# Designing an antibody against a Nocardia HTH domain-containing protein

The target is an HTH domain-containing protein from a Nocardia species.

Target sequence: MALSESETKILTALAAEQLTVQRLVAVTGLTETTVRNALYKMTYDGLTVGRGSRPATYEISDLGRLANSRRLGQFVPEPPAATS

Starting antibody Fv, numbered sequentially along each chain: VH: QVQLTESGPGLVAPSQSLSITCTVSGFSLSLALIHWVRQPPGKGLEWLVVINQKGKAYYNSALKSRLSISKDNSKSQVFLKMNSLQTDDTAMYYCARLGNYNYWGQGTTLTVSS VL: DIELTQSPATLSVTPGDSVSLSCRASQSVFELLHWYQQKSHESPRLLIKYATTLESGIPSRFSGSGSGTDFTLSINSVETEDFGMYFCQQVFSYPYTFGGGTKLEIK

This is the structural model for those sequences.
Amino acid sequence: MALSESETKILTALAAEQLTVQRLVAVTGLTETTVRNALYKMTYDGLTVGRGSRPATYEISDLGRLANSRRLGQFVPEPPAATS
Amino acid sequence: QVQLTESGPGLVAPSQSLSITCTVSGFSLSLALIHWVRQPPGKGLEWLVVINQKGKAYYNSALKSRLSISKDNSKSQVFLKMNSLQTDDTAMYYCARLGNYNYWGQGTTLTVSS
Amino acid sequence: DIELTQSPATLSVTPGDSVSLSCRASQSVFELLHWYQQKSHESPRLLIKYATTLESGIPSRFSGSGSGTDFTLSINSVETEDFGMYFCQQVFSYPYTFGGGTKLEIK
């Protein structure tokens, strides 16, 4: 599944640092509703991880970094499982 | 090959506790979100909980007082516990990797009966 | 919690018919809605993700449409293997609720 333009902007910003919704709004120029909905989708997908509260911060996951670097129209391969 | 397998007690008396283990293979739990979903016989699906890559859990609020979830990434296992069982907790219990992937276990049946 | 209302509860059809199944959300879930098929004694099978995207390996006779609160799963020319239960699920906010289901059965 391909990343939207909004999703790409958000992941690119999160690749540099953990950010709140409000900081993402400021950095990306997207509306708060667009940022929240993209984060809900990407958190469900496993591309972002939410942390804490007051306010929550979001960070990009390893899967999210892979997705963003490939500009998703491709399946994102998972790193091999570690067993010891 | 991705696989999820639920393992539980089968039959439990009312007021007791449920403990179900989801054992996974073919992927790393440290990268995955694992969901639990149940289905009473002949009825629909009820979402219970998700545990994320960092081990943080988000519960169905209707069941939160009775549910807990944890995992052991090195053993590739996720553990679901439910307290104070009643007969209406009788259901098939599934674990699933959802999100960027969609894989379900075959489910394990729990019957709560005296 | 976001309630999903599926209709009709049962849909009786002959193979070859085209059908539409409805899912309505109690508040906007945008496009964050999935469709599952479930046959007797099986785990759910994802058909459509994010309202419109066909899951890999799912026949092209399945399609999804809608956004916000009104969603439709369409099956063009129902085949005998399509009979079973269909569930929608919103993945917008916790808890990720399911609809009550639509049973697709042979007439």

Every structure and binding outcome here is a prediction from a modelled interface, not a measurement.

## The CDR3 loops and their neighbours

Step 1. Consider F to V at heavy-chain position 27, Y to F at heavy-chain position 101 and V to M at light-chain position 91. Do they raise, lower or preserve predicted binding?

Result: They lower it sharply. Originally, heavy-chain F27 grazes target E78 and A81, heavy-chain Y101 hydrogen-bonds to the target V76 backbone, and light-chain V91 rests against target Y44. The variant has no reliable pose. Phenylalanine lacks tyrosine's hydroxyl and methionine may crowd target Y44, but no single replacement can be blamed.

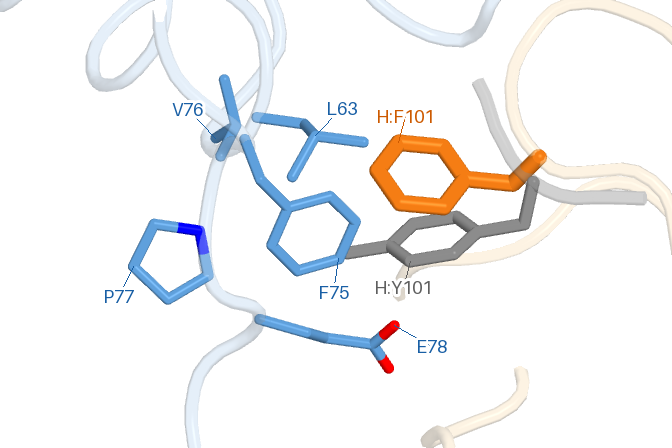
Y (gray) to F (orange) at heavy-chain position 101, overlaid on the earlier pose beside target V76 and E78 (blue). Each close-up shows one of several predicted models, with close polar atoms joined by dashes; the text follows the consensus of the predictions, so the two can differ.

Step 2. Does Y to R at heavy-chain position 101 make the modelled association less stable?

Result: Yes, far less stable. A flexible, positive side chain replaces the tyrosine that bonds to the target V76 backbone. The antibody cannot be placed with confidence, so no new contacts explain the loss.

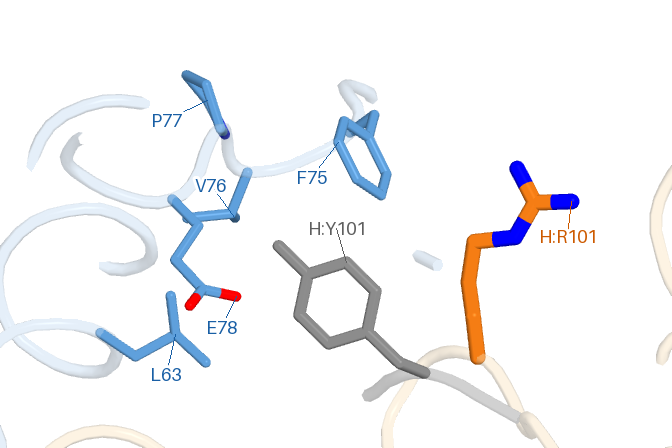
Y to R at heavy-chain position 101, overlaid on the earlier pose near target V76 and E78.

Step 3. Is predicted binding tighter or looser after the heavy-chain replacements S to F at position 28, L to I at position 98 and G to S at position 99?

Result: Much looser. The original heavy-chain contacts are slight: S28 with target A81, L98 with target Y44, and G99 with target Y44 and D45. No dependable complex emerges afterwards. Losing glycine's flexibility could distort CDR-H3, though that replacement is not isolated.

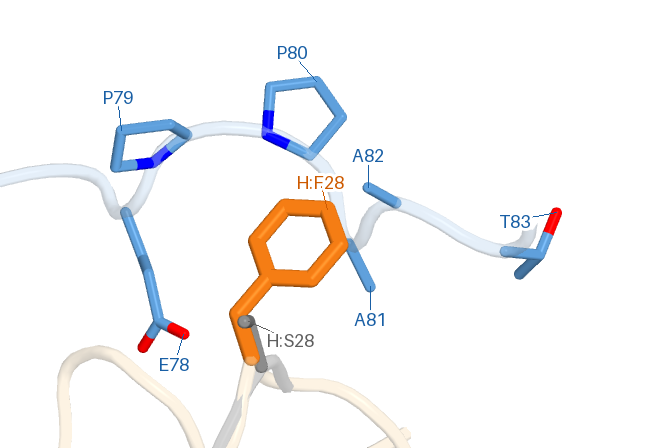
S to F at heavy-chain position 28, overlaid on the earlier pose along target E78 to T83.

Step 4. If L to E at heavy-chain position 98, N to S at heavy-chain position 100 and L to Y at light-chain position 32 are the only differences from the running best, does predicted binding remain the same?

Result: No, it decreases greatly. Beforehand, heavy-chain L98 brushes target Y44, heavy-chain N100 shares a backbone-to-backbone hydrogen bond with target D45, and light-chain L32 lies against target K41. The new arrangement is uncertain, with a buried charge or the bulkier ring as possible causes.

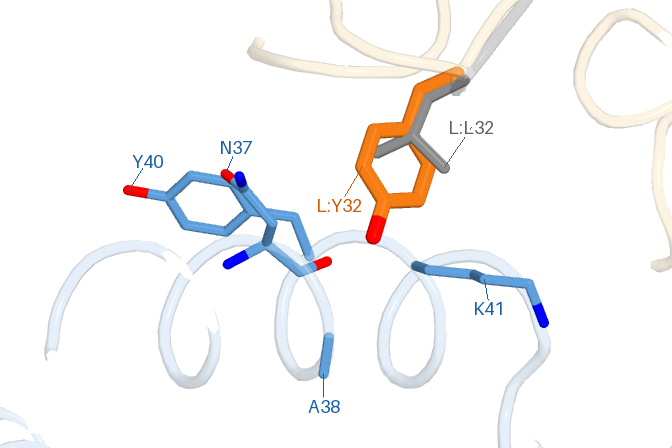
L to Y at light-chain position 32, overlaid on the earlier pose near target Y40 and K41.

Step 5. What is the predicted consequence of L to R at heavy-chain position 98?

Result: Greatly reduced binding, without a trustworthy pose. Although leucine only skims target Y44, its surroundings probably cannot accommodate a long, charged side chain.

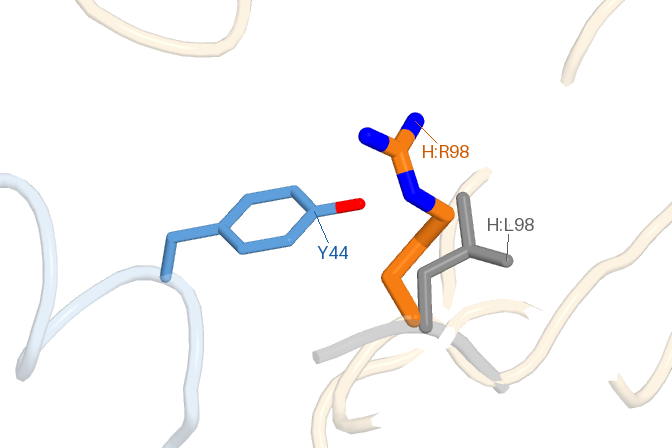
L to R at heavy-chain position 98, overlaid on the earlier pose beside target Y44.

Step 6. Do S to Y at heavy-chain position 28, Y to Q at light-chain position 50 and V to N at light-chain position 91 hurt predicted binding?

Result: Yes, badly. In the running best, light-chain Y50 contacts target M1, K41 and D45, hydrogen-bonding to the last. Light-chain V91 meets target Y44, and heavy-chain S28 just reaches target A81. The variant finds no convincing placement, perhaps because the two amides offer less nonpolar surface.

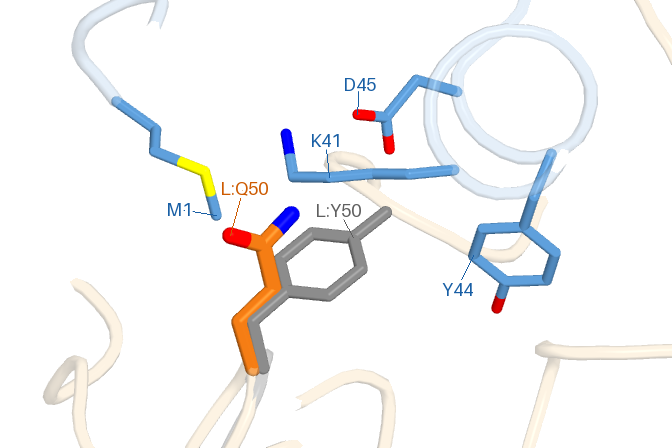
Y to Q at light-chain position 50, overlaid on the earlier pose near target M1, K41 and D45.

Step 7. Consider L to I at heavy-chain position 31, Y to R at heavy-chain position 101 and E to D at light-chain position 55. Do they raise, lower or preserve predicted binding?

Result: They raise it, and all three enter the running best. Heavy-chain position 31 shifts from target P79 to L63 and E78. Heavy-chain position 101 trades its hydrogen bond to target V76 for contact with target E78, whose negative charge complements arginine. Light-chain position 55 has no lasting target contact in either form. The same arginine fares poorly alone in step 2, so its effect apparently depends on one or both companions.

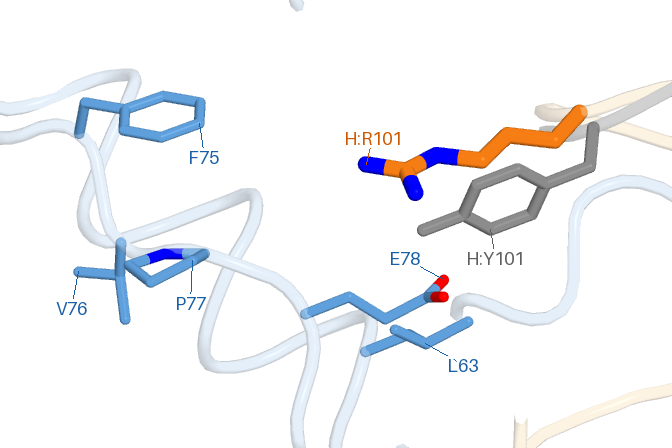
Y to R at heavy-chain position 101, with target L63, V76 and E78.

## Around target Y40, Y44 and E78

Step 8. Does F to P at light-chain position 92 make the modelled association less stable?

Result: No, it becomes more stable, and proline is carried forward. Both residues sit against target Y40. Light-chain F30 now also reaches that tyrosine, light-chain E31 hydrogen-bonds to target N37, and heavy-chain R101 bonds to the target V76 backbone. Meanwhile, heavy-chain H35 loses its packing with target Y44, as does light-chain L32 with target K41. The compact, rigid proline may help CDR-L3 settle against the helix.

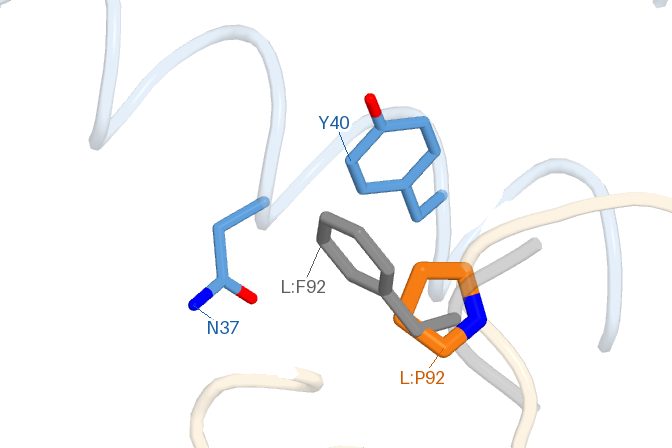
F to P at light-chain position 92, with target N37 and Y40.

Step 9. Is predicted binding tighter or looser after F to K at heavy-chain position 27?

Result: Much looser. Phenylalanine grazes target E78 and A81, whereas lysine holds no steady contact. Heavy-chain I31 loses its packing and heavy-chain R97 its salt bridge with target E78. Heavy-chain R101 loses its bond to target V76, although heavy-chain N100 gains contact with target M1. The aromatic ring plausibly supports the loops from within the antibody.

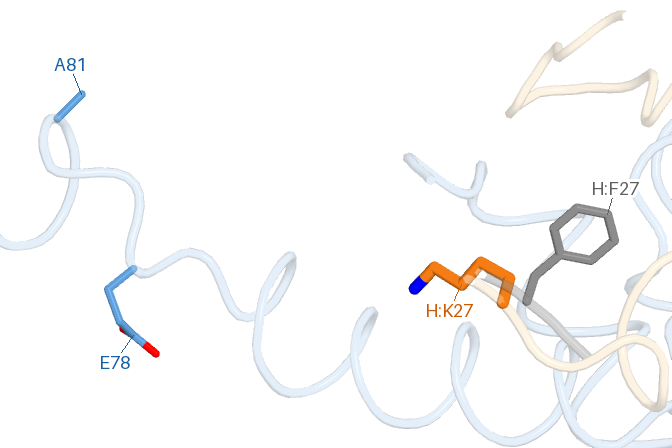
F to K at heavy-chain position 27, with target E78 and A81.

Step 10. If V to R at light-chain position 91 is the only difference from the running best, does predicted binding remain the same?

Result: No, it falls steeply. Valine fits against target Y44, while arginine yields no reliable complex. The site probably suits a small nonpolar residue, consistent with the methionine and asparagine variants in steps 1 and 6.

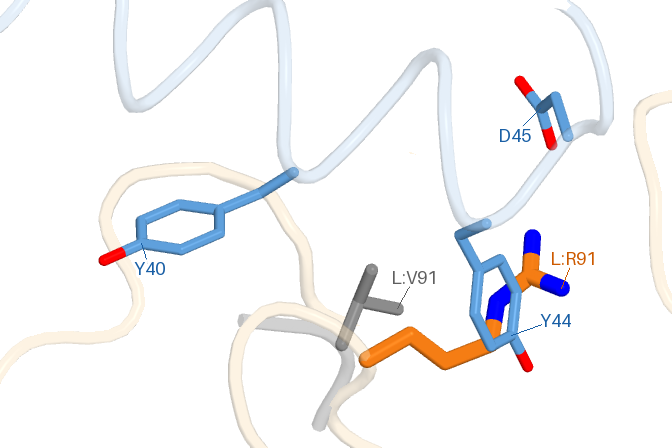
V to R at light-chain position 91, overlaid on the earlier pose near target Y40, Y44 and D45.

Step 11. What is the predicted consequence of I to F at heavy-chain position 31, Q to V at heavy-chain position 53 and H to W at light-chain position 34?

Result: Strongly reduced binding. Beforehand, heavy-chain I31 touches target E78 and P79, heavy-chain Q53 hydrogen-bonds to the target G46 backbone, and light-chain H34 borders target Y44. The new pose is unresolved. Valine's side chain cannot hydrogen-bond and the larger rings may clash, but these effects cannot be separated.

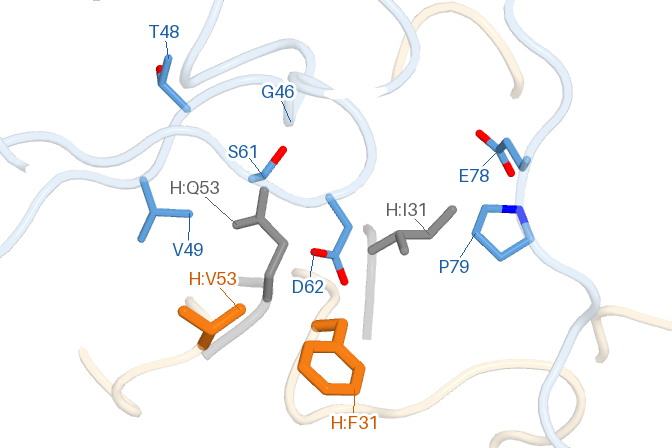
I to F at heavy-chain position 31 and Q to V at heavy-chain position 53, overlaid on the earlier pose near target G46, E78 and P79.

Step 12. Does R to D at heavy-chain position 101 hurt predicted binding?

Result: No, it is essentially unchanged, and the running best keeps arginine. That residue bonds to the target Q74 and V76 backbones and forms a salt bridge with target E78, while aspartate makes no persistent contact. Heavy-chain I31 and R97 also release target E78, and light-chain E31 loses its bond to target N37. Only heavy-chain N100 gains a contact, with target M1. The contacts do not explain this tolerance, which also cautions against blaming step 9 on its similar losses.

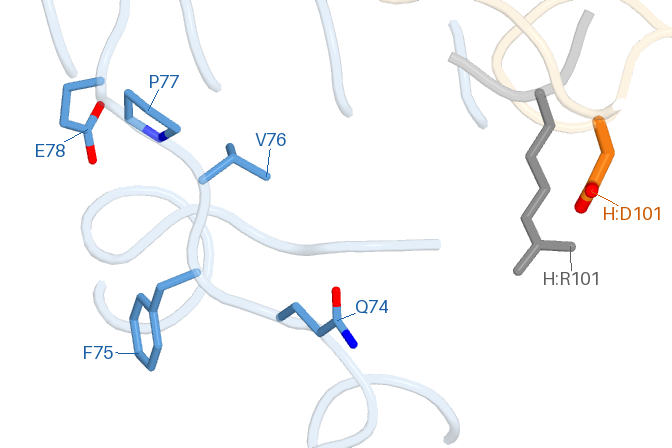
R to D at heavy-chain position 101, with target Q74, V76 and E78.

## The light chain at target Y44 and D45

Step 13. Consider Y to H at light-chain position 96. Does it raise, lower or preserve predicted binding?

Result: It raises it, and histidine joins the running best. Both rings lean on target Y44, but heavy-chain H35 now regains contact with that residue, and light-chain L32 with target K41. The smaller ring may let its neighbours close around the helix.

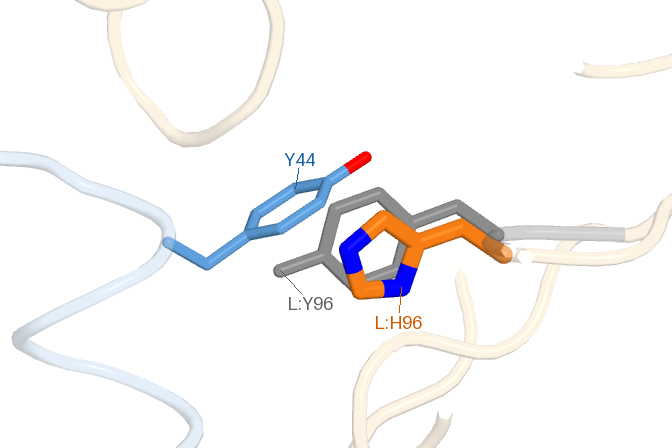
Y to H at light-chain position 96, with target Y44.

Step 14. Does Y to V at light-chain position 50 make the modelled association less stable?

Result: Yes, far less stable, with no credible pose. Tyrosine spans target M1 and K41 and hydrogen-bonds to target D45. Valine has neither the reach nor the hydroxyl, which probably accounts for the loss.

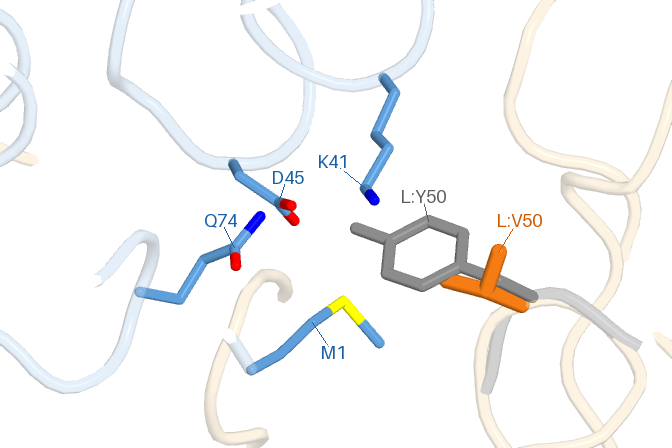
Y to V at light-chain position 50, overlaid on the earlier pose near target M1, K41 and D45.

## The CDR1 loops and their neighbours

Step 15. Is predicted binding tighter or looser after S to H at heavy-chain position 28?

Result: Neither, really, so serine stays. It only brushes target A81 and A82, while histidine lies along target P80, A81 and A82 and hydrogen-bonds to the P80 and A82 backbones. This tail may be flexible enough that the cost of ordering it cancels the gain.

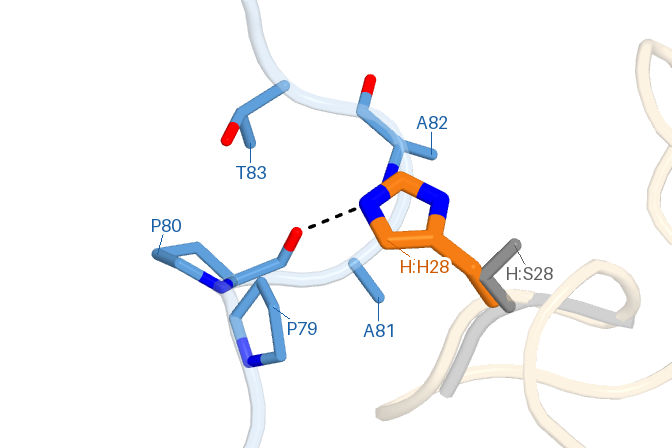
S to H at heavy-chain position 28, with target P80, A81 and A82.

Step 16. If I to L at heavy-chain position 31, R to Y at heavy-chain position 101 and P to M at light-chain position 92 are the only differences from the running best, does predicted binding remain the same?

Result: No, it drops sharply. Heavy-chain position 31 still meets target E78, and light-chain position 92 still meets target Y40. Heavy-chain Y101 gives up arginine's hydrogen bonds and salt bridge, merely grazing target L63 and E78. Light-chain Y50 loses contact with target M1, and light-chain Q89 loses a hydrogen bond to target Y44. Because step 12 tolerates losing arginine, removing proline is a plausible contributor, though it is not isolated.

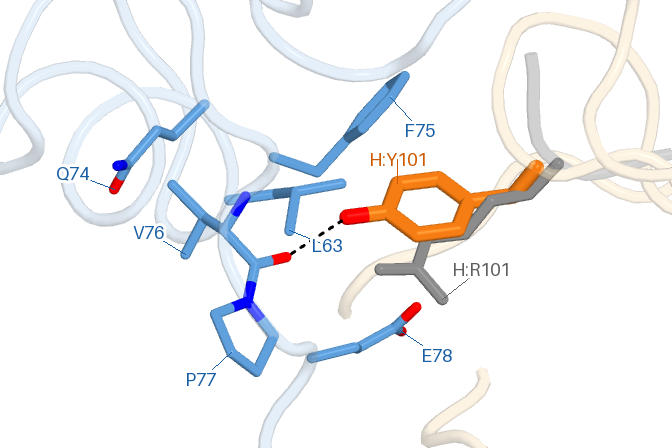
R to Y at heavy-chain position 101, with target L63, Q74, V76 and E78.

Step 17. What is the predicted consequence of the light-chain replacements F to L at position 30, E to D at position 31 and Y to Q at position 50?

Result: Greatly reduced binding. In the running best, light-chain F30 covers target T33, N37 and Y40, light-chain E31 skims target N37, and light-chain Y50 engages target M1, K41 and D45. The variant has no well-defined placement. Step 14 suggests that losing the tyrosine could suffice, leaving the other replacements' effects unknown.

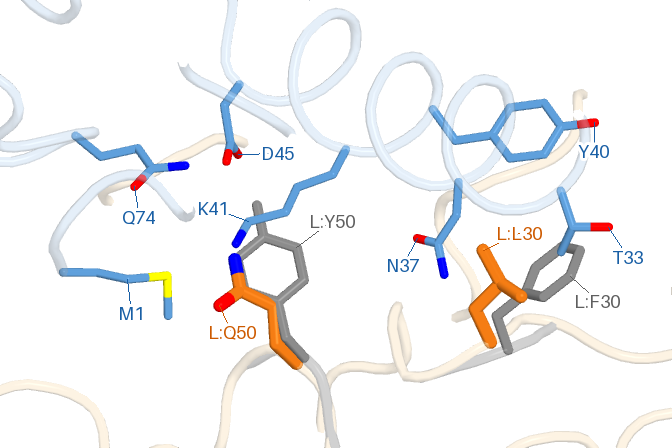
F to L at light-chain position 30 and Y to Q at light-chain position 50, overlaid on the earlier pose near target N37, Y40, K41 and D45.

## The whole interface

The overall best is the design from step 13, predicted to bind far better than the start. It carries heavy-chain I31 and R101 with light-chain D55, P92 and H96.

Final sequence: VH: QVQLTESGPGLVAPSQSLSITCTVSGFSLSIALIHWVRQPPGKGLEWLVVINQKGKAYYNSALKSRLSISKDNSKSQVFLKMNSLQTDDTAMYYCARLGNRNYWGQGTTLTVSS VL: DIELTQSPATLSVTPGDSVSLSCRASQSVFELLHWYQQKSHESPRLLIKYATTLDSGIPSRFSGSGSGTDFTLSINSVETEDFGMYFCQQVPSYPHTFGGGTKLEIK

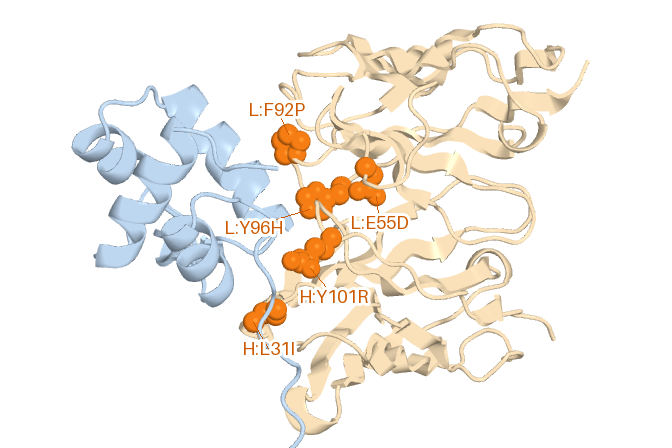
The final complex, with the target pale blue, the antibody pale orange and side chains that differ from the start as orange spheres.

The predictions favor a close fit around target Y44: nonpolar heavy-chain L98 and light-chain V91, compact histidines at heavy-chain position 35 and light-chain positions 34 and 96, and a hydrogen bond from light-chain Q89. Along the same helix, they favor rigid light-chain P92 at target Y40 and aromatic, hydrogen-bonding light-chain Y50 at target K41 and D45. Light-chain F30 and L32 add nonpolar packing, while heavy-chain Q53 and N100 bond to target G46 and D45, though none of these four is tested alone.

Near target E78, the predictions favor keeping aromatic heavy-chain F27. Heavy-chain I31 and R101 help as part of a set with light-chain D55, but the salt bridges there appear dispensable, and extra contacts with the target's tail bring no clear gain. The replacements to avoid are long, positive side chains at heavy-chain positions 27 and 98 or light-chain position 91, loss of light-chain Y50, and heavy-chain R101 introduced alone into the starting design.